# Tuning a minibinder against a RelE/ParE family toxin

How can a small protein cover exposed hydrophobic side chains when charged groups lie right beside them? That was the problem posed by this site on a type II toxin-antitoxin system RelE/ParE family toxin from Alphaproteobacteria. Its helices and strand mixed leucine, isoleucine and phenylalanine with glutamate and arginine, and burying a charge without a partner is generally costly.

Target sequence: MRRRRLVIAPEAEADLVEIEEQLLRVASSRTTNAFLGRIFAFLGGLQTASERGHRRDDIRRRLRIIGFERRLTIAFAVHEDRVDILRVFRAGRDWEAEFDEG

Starting binder, 84 residues: DLLKFLKPGMTFDEAAKALDKIKVEMENGLGPARAFIVYMAAMNTLIDLQDAGGQSDDEPLTDEQLDKLKQAVTNNYEAAKAAQ

Structure prediction before any mutation:
């Protein structure tokens, strides 16, 4: 089993903070923290099970997309010794448009 | 910004002191997302120090010392989670 370090890109950091803020508007702190904890555990798991999700090299080199609990779409890139979390989108968002034309 | 406190060439004591400062920030006001972000950044910085041999000629950090610092970062994060 290959272990890769996990790196959170600045844009994904902002995404995670925004998700927390949005959840706190509509859910208790306890519910919000539990959901975020599951997200963080899932992201940590990509260090040893990195080659998951759907490959979208047509959009961006090394790009993979995976859904989380039908609530999030996680965009990440797999390198030899590193997994970069690029973005964390809410479900239903047109995430392909975020990468389009860049 | 908290990651400025972990620099190449630090002694073990300097690094431990920097981690105590990060611990205080995590306990005093970071929500779960920012706590995780700081945790991951601190862990990656320690890995970079270990990989680069970021040690002074006088008192280099050993692999054992770096492992203790990694464990301290992990313990700080788990404590922050429990307090949330």
């Amino acid at each position: 089993m290959r272990r890769r370090r996990l790196v959170i890109a600045p844009e994904a950091e902002a995404d995670l903070v925004e998700i927390e803020e949005q959840l706190l508007r509509v859910a208790s702190s306890r519910t919000t923290n539990a959901f975020l904890g599951r997200i963080f555990a899932f992201l940590g798991g990509l260090q040893t099970a990195s080659e998951r999700g759907h490959r979208r090299d047509d959009i961006r080199r090394r790009l993979r997309i995976i859904g989380f609990e039908r609530r999030l779409t996680i965009a990440f890139a797999v390198h030899e010794d590193r997994v970069d979390i690029l973005r964390v989108f809410r479900a239903g968002r047109d995430w392909e448009a975020e990468f389009d034309e860049g | 910004d908290l990651l400025k406190f972990l620099k190449p060439g630090m002694t073990f004591d300097e690094a431990a002191k920097a981690l105590d400062k990060i611990k205080v920030e995590m306990e005093n006001g970071l929500g779960p997302a920012r706590a995780f972000i700081v945790y991951m950044a601190a862990m990656n910085t320690l890995i970079d120090l270990q990989d680069a041999g970021g040690q002074s000629d006088d008192e280099p950090l050993t692999d054992e010392q770096l492992d203790k610092l990694k464990q301290a970062v992990t313990n700080n994060y788990e404590a922050a989670k429990a307090a949330q």

The structures and outcomes described here were all computed, and none was measured. The binder met the target mainly through its second helix. A script chose the substitutions, and each variant was built on and compared with the best design so far, called the reference.

## Step 1: A33H

Binder Ala33 sat in helix 2 against target Leu16, Val17 and Glu20, with a backbone hydrogen bond to Glu20. Histidine brought a large predicted loss. The variant could not be placed reliably on the target, probably because an imidazole ring did not fit where a methyl group had.

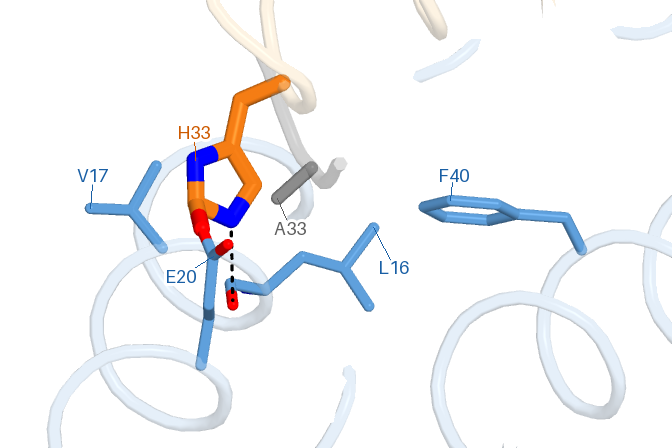
A33H near target Leu16, Val17, Glu20 and Phe40, with the old side chain gray, the new one orange and target residues blue. Each close-up shows one of several predicted models, with close polar atoms joined by dashes; the description keeps to bonds found in a majority of the models.

## Step 2: G31Y

Gly31, in the binder loop preceding helix 2, only grazed target Glu20. The tyrosine variant underperformed in silico. Its ring lay against target Glu20 and Leu24, and binder Phe36 also reached target Leu43. The added contacts did not explain the loss, though so bulky a residue may have strained the loop.

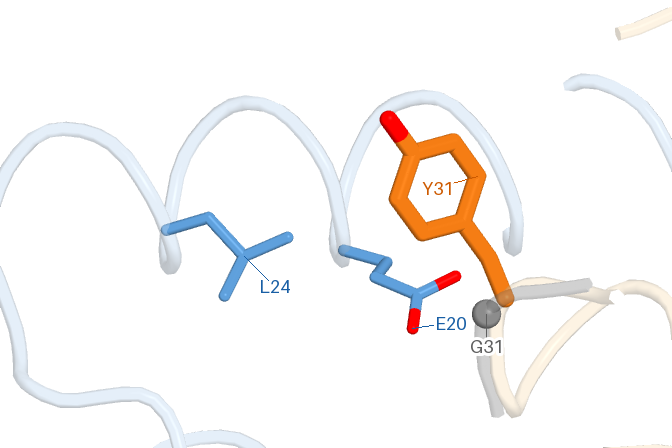
G31Y beside target Glu20 and Leu24.

## Step 3: I47M

Farther along helix 2, binder Ile47 rested on target Arg5. Methionine made no appreciable predicted difference, so the reference stayed. Met47 kept that contact, and binder Asn44 also settled against Arg5. Either nonpolar side chain could apparently cover the arginine's carbon stem.

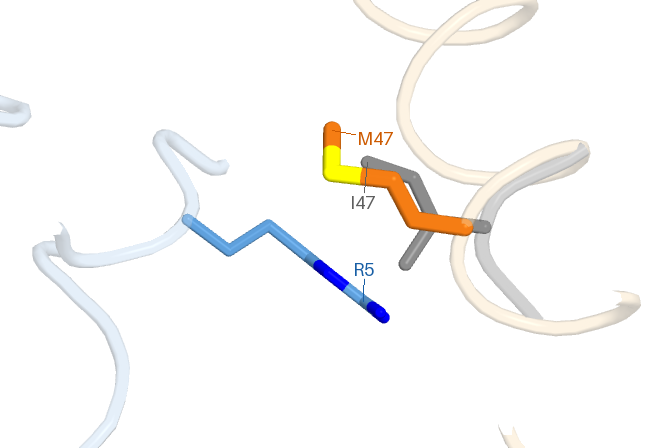
I47M next to target Arg5.

## Step 4: F36L

Binder Phe36, in helix 2, spanned target Ile8 and Phe40. Leucine there was expected to hurt. It held on to Phe40 but no longer reached Ile8, and binder Ile47 lost touch with target Arg5. The smaller side chain seemed unable to bridge the hydrophobic patch between the target's strand and helix.

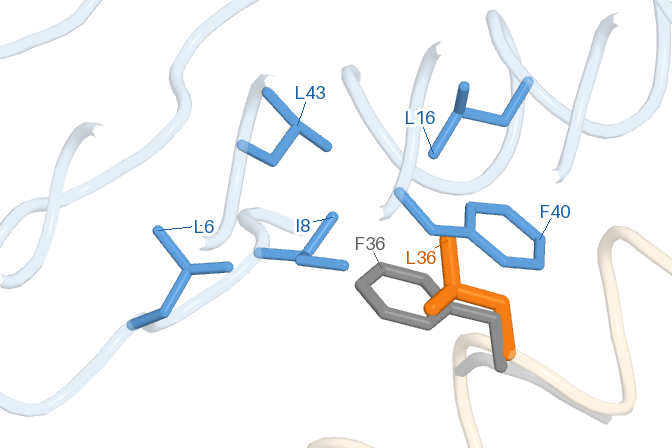
F36L among target Leu6, Ile8, Leu16, Phe40 and Leu43.

## Step 5: F36P + Q84R

This step replaced binder Phe36, the partner of target Ile8 and Phe40, along with the terminal Gln84, which brushed target Asn33. The pair underperformed badly in silico, and no dependable binding arrangement emerged. Proline was the likelier cause, since it removes the ring and disrupts helical hydrogen bonding, but the substitutions were not tested separately.

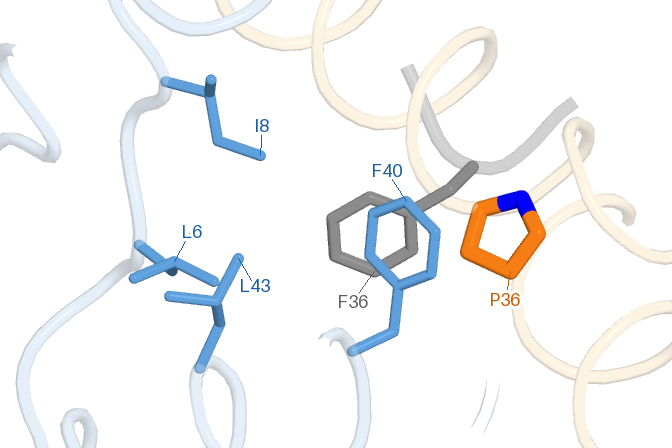
F36P with target Leu6, Ile8, Phe40 and Leu43.

## Step 6: N44F

Binder Asn44, in helix 2, hydrogen-bonded to the backbone of Leu6 on the target's strand. A large predicted loss followed its replacement with phenylalanine, and the binder's position became uncertain. A phenyl ring cannot make that bond, and it may also have crowded the strand.

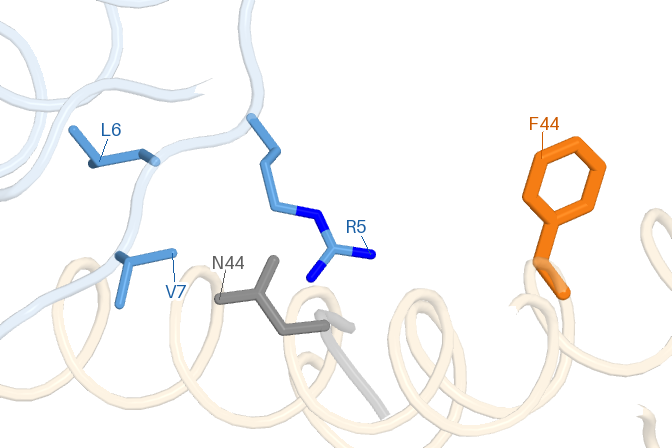
N44F overlaid on the reference pose, beside target Arg5, Leu6 and Val7.

## Step 7: A41K

Binder Ala41 lay in helix 2 with no consistent target contact. The lysine variant outperformed the reference in silico and replaced it. Lys41 formed a salt bridge with target Glu13, suggesting that a long, positive side chain could reach an acid that alanine could not. In this new reference, binder Phe36 also touched target Leu43, and binder Asp51 paired with target Arg5.

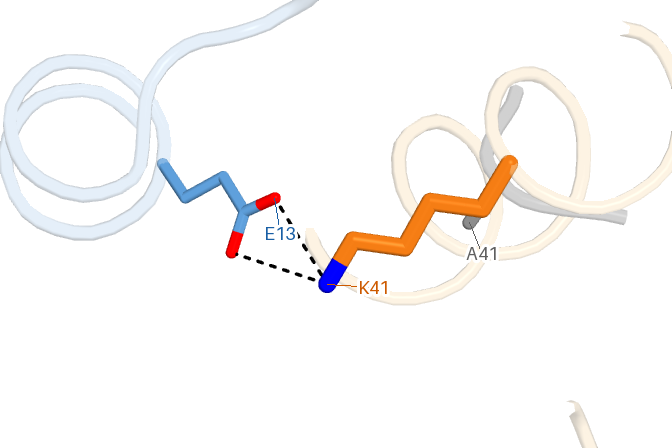
A41K beside target Glu13.

## Step 8: R34Y + N44D

In helix 2, binder Arg34 leaned on target Val17, while Asn44 bonded to the target's Leu6 backbone. Changing both was expected to hurt severely. Tyr34 made only glancing contact with target Glu20. Asp44 traded the backbone bond for a salt bridge with target Arg5, and binder Asp51 lost its own bridge to that arginine. Aspartate lacks asparagine's hydrogen-bond donor, a plausible cause, although the tyrosine could have contributed.

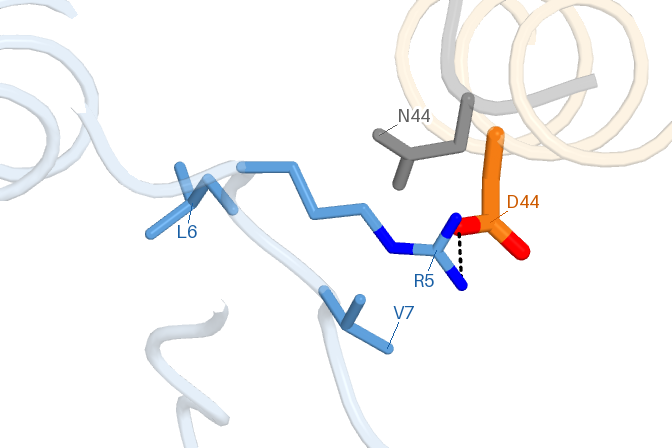
N44D near target Arg5, Leu6 and Val7.

## Step 9: P32E

Binder Pro32, at the start of helix 2, contacted target Glu20, Asn33 and Leu36. Glutamate produced a predicted loss. It still touched Asn33 and Leu36 and made a backbone hydrogen bond to Glu20. Placing a carboxylate beside a leucine and another acid may have cost more than the bond returned.

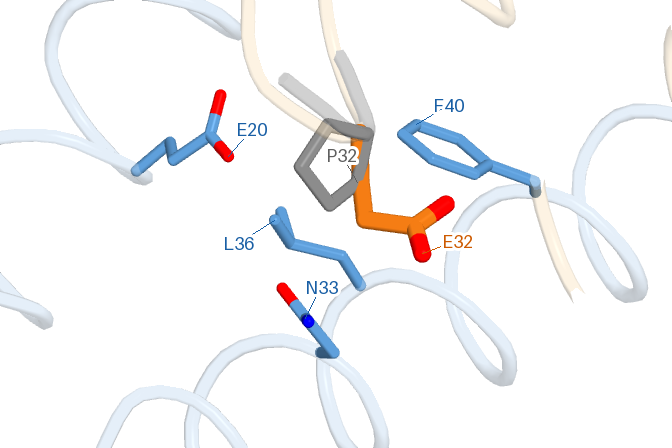
P32E among target Glu20, Asn33, Leu36 and Phe40.

## Step 10: A33G + R34S

Binder Ala33 nestled against target Leu16, Val17 and Glu20, and its neighbor Arg34 also covered Val17. Shrinking both gave a variant that underperformed by a wide margin in silico. No convincing complex was found. Lost nonpolar contact and a less stable helix were both possible reasons, and neither substitution could be blamed alone.

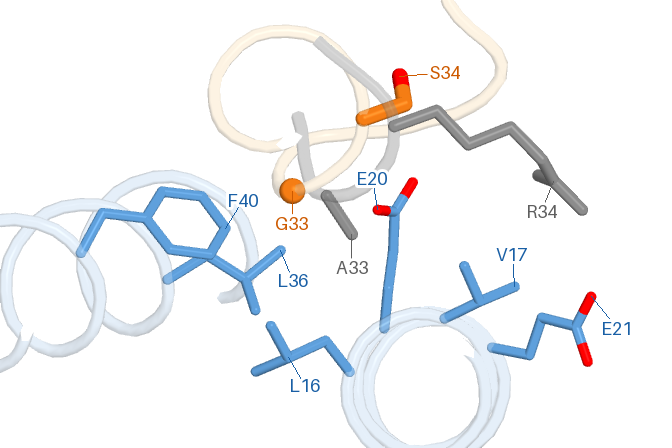
A33G + R34S overlaid on the reference pose, near target Leu16, Val17, Glu20 and Glu21.

## Step 11: F36D + I37L

Binder Phe36 lay against target Ile8, Phe40 and Leu43, and the adjacent Ile37 against target Glu13. This pair of substitutions meant a steep predicted loss, with no trustworthy placement of the binder. A charged aspartate in the hydrophobic patch was the natural suspect, though the milder leucine substitution was never isolated.

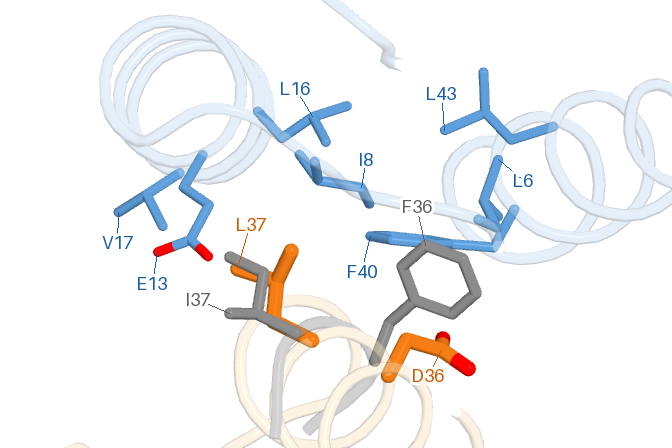
F36D + I37L with target Ile8, Glu13, Phe40 and Leu43.

## Step 12: F36I + I37W

The same binder residues changed again: Phe36, facing target Ile8, Phe40 and Leu43, and Ile37, facing target Glu13. The combination was expected to hurt greatly, and the modelled complex was again unreliable. Isoleucine may have underfilled the patch, tryptophan may have crowded the interface, or both.

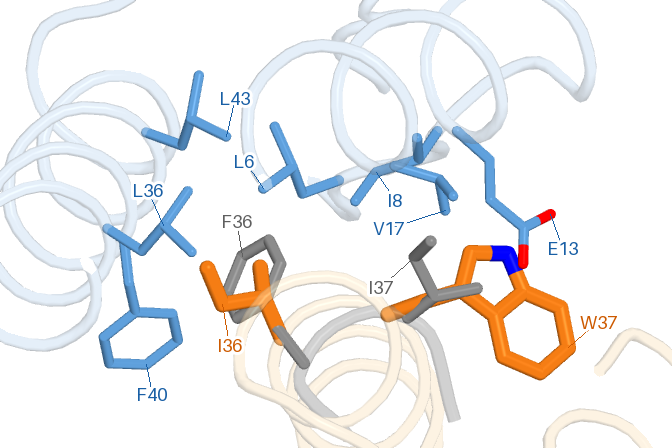
F36I + I37W near target Ile8, Glu13, Phe40 and Leu43.

## Step 13: K41V

Binder Lys41 had been forming a salt bridge with target Glu13. With valine, the design underperformed in silico. Val41 scarcely reached Glu13, and the bridge between binder Asp51 and target Arg5 disappeared too. The missing charge pairs may have mattered, as may valine's branched shape, which suits helices poorly.

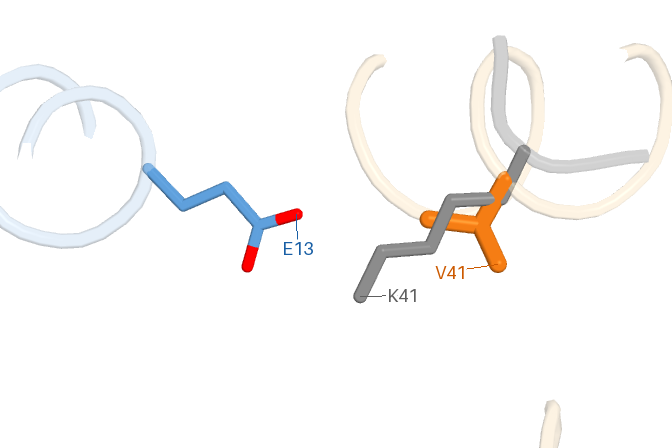
K41V next to target Glu13.

## Step 14: P32E + R34Q

Binder Pro32 touched target Glu20, Asn33 and Leu36, while binder Arg34 rested on target Val17. The result of replacing both was a predicted loss. Glu32 made the same contacts as in step 9, and Gln34 only skimmed Val17. Since P32E had already fared worse alone, it could have accounted for the outcome.

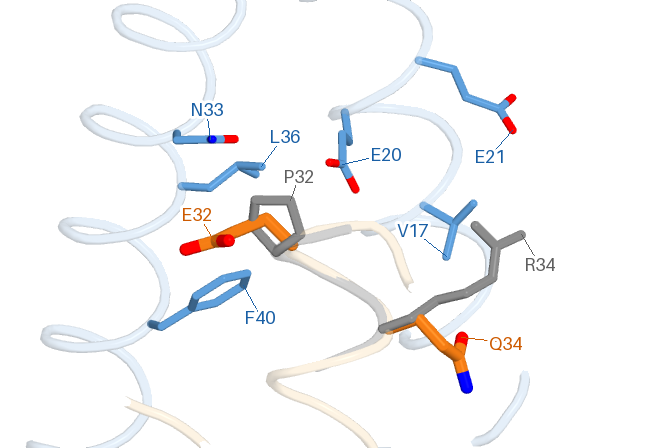
P32E + R34Q among target Val17, Glu20, Asn33 and Leu36.

## Step 15: K41G

Here binder Lys41, the partner of target Glu13, gave way to glycine. The variant performed about as well in silico as the reference, which kept its lysine. Gly41 had no lasting target contact, so the salt bridge appeared dispensable. That weakened the simple charge explanation for steps 7 and 13, and the contacts did not explain why glycine matched lysine when alanine had not.

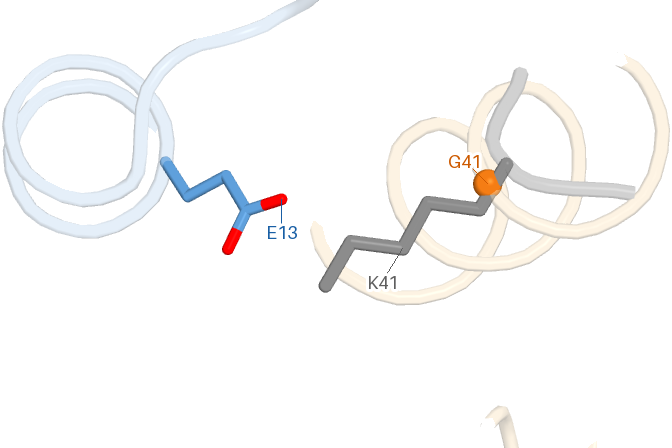
K41G beside target Glu13.

## Step 16: Y77F

Tyr77, in the binder's third helix, was in marginal contact with target Phe40. Removing its hydroxyl was expected to hurt. Phe77 nevertheless sat more firmly against Phe40, as did binder Pro32. These contacts left the loss unexplained, though the hydroxyl may have served the binder's own fold.

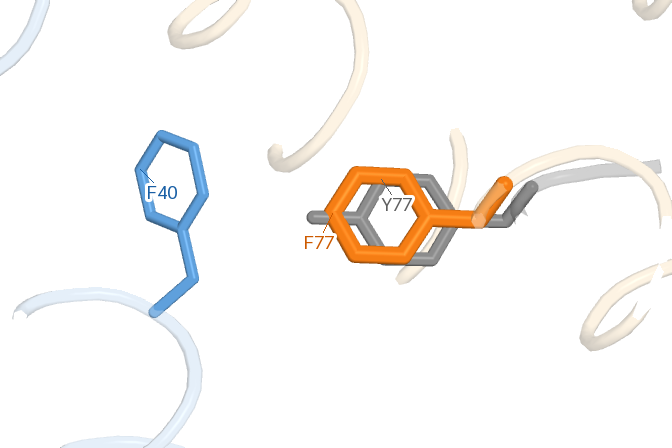
Y77F next to target Phe40.

## Step 17: G31A + R34Y

Binder Gly31 grazed target Glu20 from the loop, and binder Arg34 lay on target Val17. Together, the substitutions delivered a predicted gain, and both entered the reference. Ala31 still only brushed Glu20, while Tyr34 covered Val17. Binder Asn44 and Asp48 closed against target Arg5, and binder Pro32 drew away from target Asn33 and Leu36.

Alanine may have steadied the loop without much bulk, and an aromatic ring could suit the nonpolar valine, but neither substitution was tested alone. Tyr34 had also appeared in step 8, so its presence here made N44D the stronger suspect for that loss.

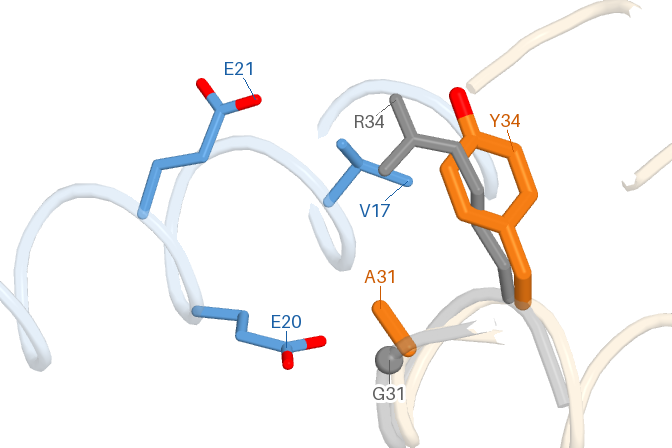
G31A + R34Y near target Val17, Glu20 and Glu21.

## Step 18: F36T + I47V

Binder Phe36 covered target Ile8, Phe40 and Leu43, and binder Ile47 sat on target Arg5. With both shortened, the design underperformed heavily in silico and had no well-defined position on the target. Loss of the ring fitted the earlier results at position 36, although valine's share was unknown.

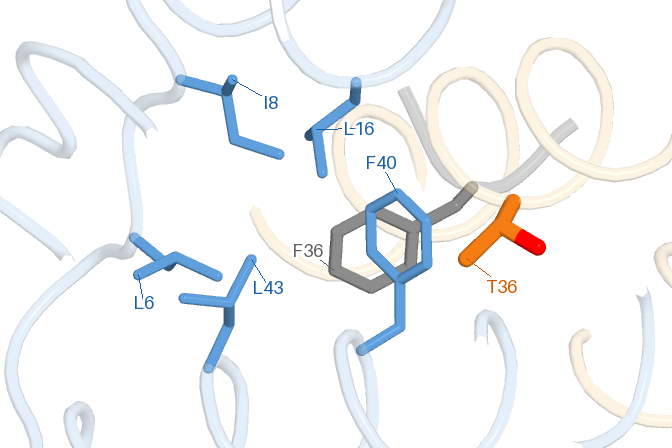
F36T among target Leu6, Ile8, Leu16, Phe40 and Leu43.

## Step 19: P32L

By now, binder Pro32 contacted only target Glu20. Leucine was expected to help and was carried forward. Leu32 regained contact with target Asn33 and Leu36 and made a backbone hydrogen bond to Glu20. Binder Ala33 and Asp48 lost close packing with target Glu20 and Arg5, respectively, but kept their polar links.

Unlike proline, leucine has a backbone NH to donate. Yet glutamate had made the same contacts in an earlier reference and fared worse, so the nonpolar side chain probably made the difference.

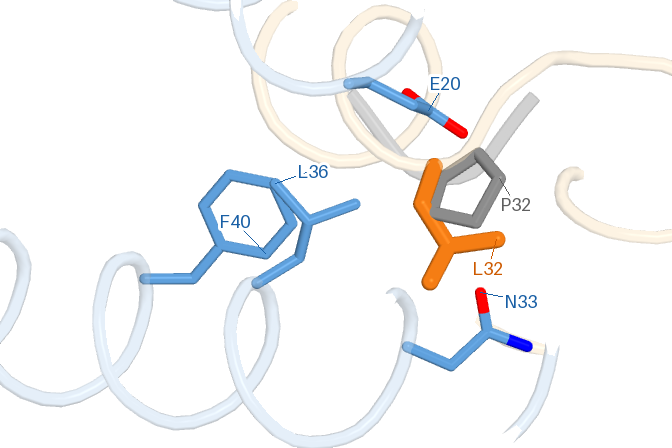
P32L with target Glu20, Asn33, Leu36 and Phe40.

## The resulting design

The best design was that of step 19, carrying G31A + P32L + R34Y + A41K. It far outperformed the starting binder in silico, and its interface was predicted with confidence.

Final sequence: DLLKFLKPGMTFDEAAKALDKIKVEMENGLALAYAFIVYMKAMNTLIDLQDAGGQSDDEPLTDEQLDKLKQAVTNNYEAAKAAQ

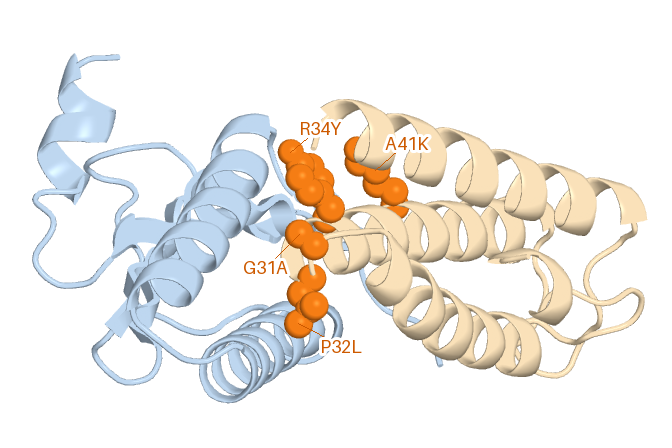
The whole final complex, with the target pale blue, the binder pale orange and the side chains that differ from the start as orange spheres.

## What this target wants from a binder

The predictions favored a helix with phenylalanine at binder position 36, spanning target Ile8, Phe40 and Leu43. They also favored a small Ala33 against target Leu16 and Val17, and Asn44 bonded to the target's Leu6 backbone. Near the start of the helix, the preferred binder residues were a nonpolar Leu32 beside target Leu36 and, as a pair, Ala31 and Tyr34.

Binder position 47 accepted isoleucine or methionine against target Arg5. Position 41 did well with lysine near target Glu13, though glycine did about equally well. Binder Ile37 touched target Glu13, Met40 covered target Leu6 and Ile8, Asp48 and Asp51 paired with target Arg5, Asp51 also reached target Arg2, and Asp57 bonded to the target's Met1 backbone, but none of these was varied alone.

On the binder, the predictions argued against bulky rings at 31, 33 or 44, smaller residues at 36, an acid at 32 and probably at 44, valine at 41, and removing the Tyr77 hydroxyl. Extra contacts alone were a poor guide, since several variants gained them and still lost ground in silico.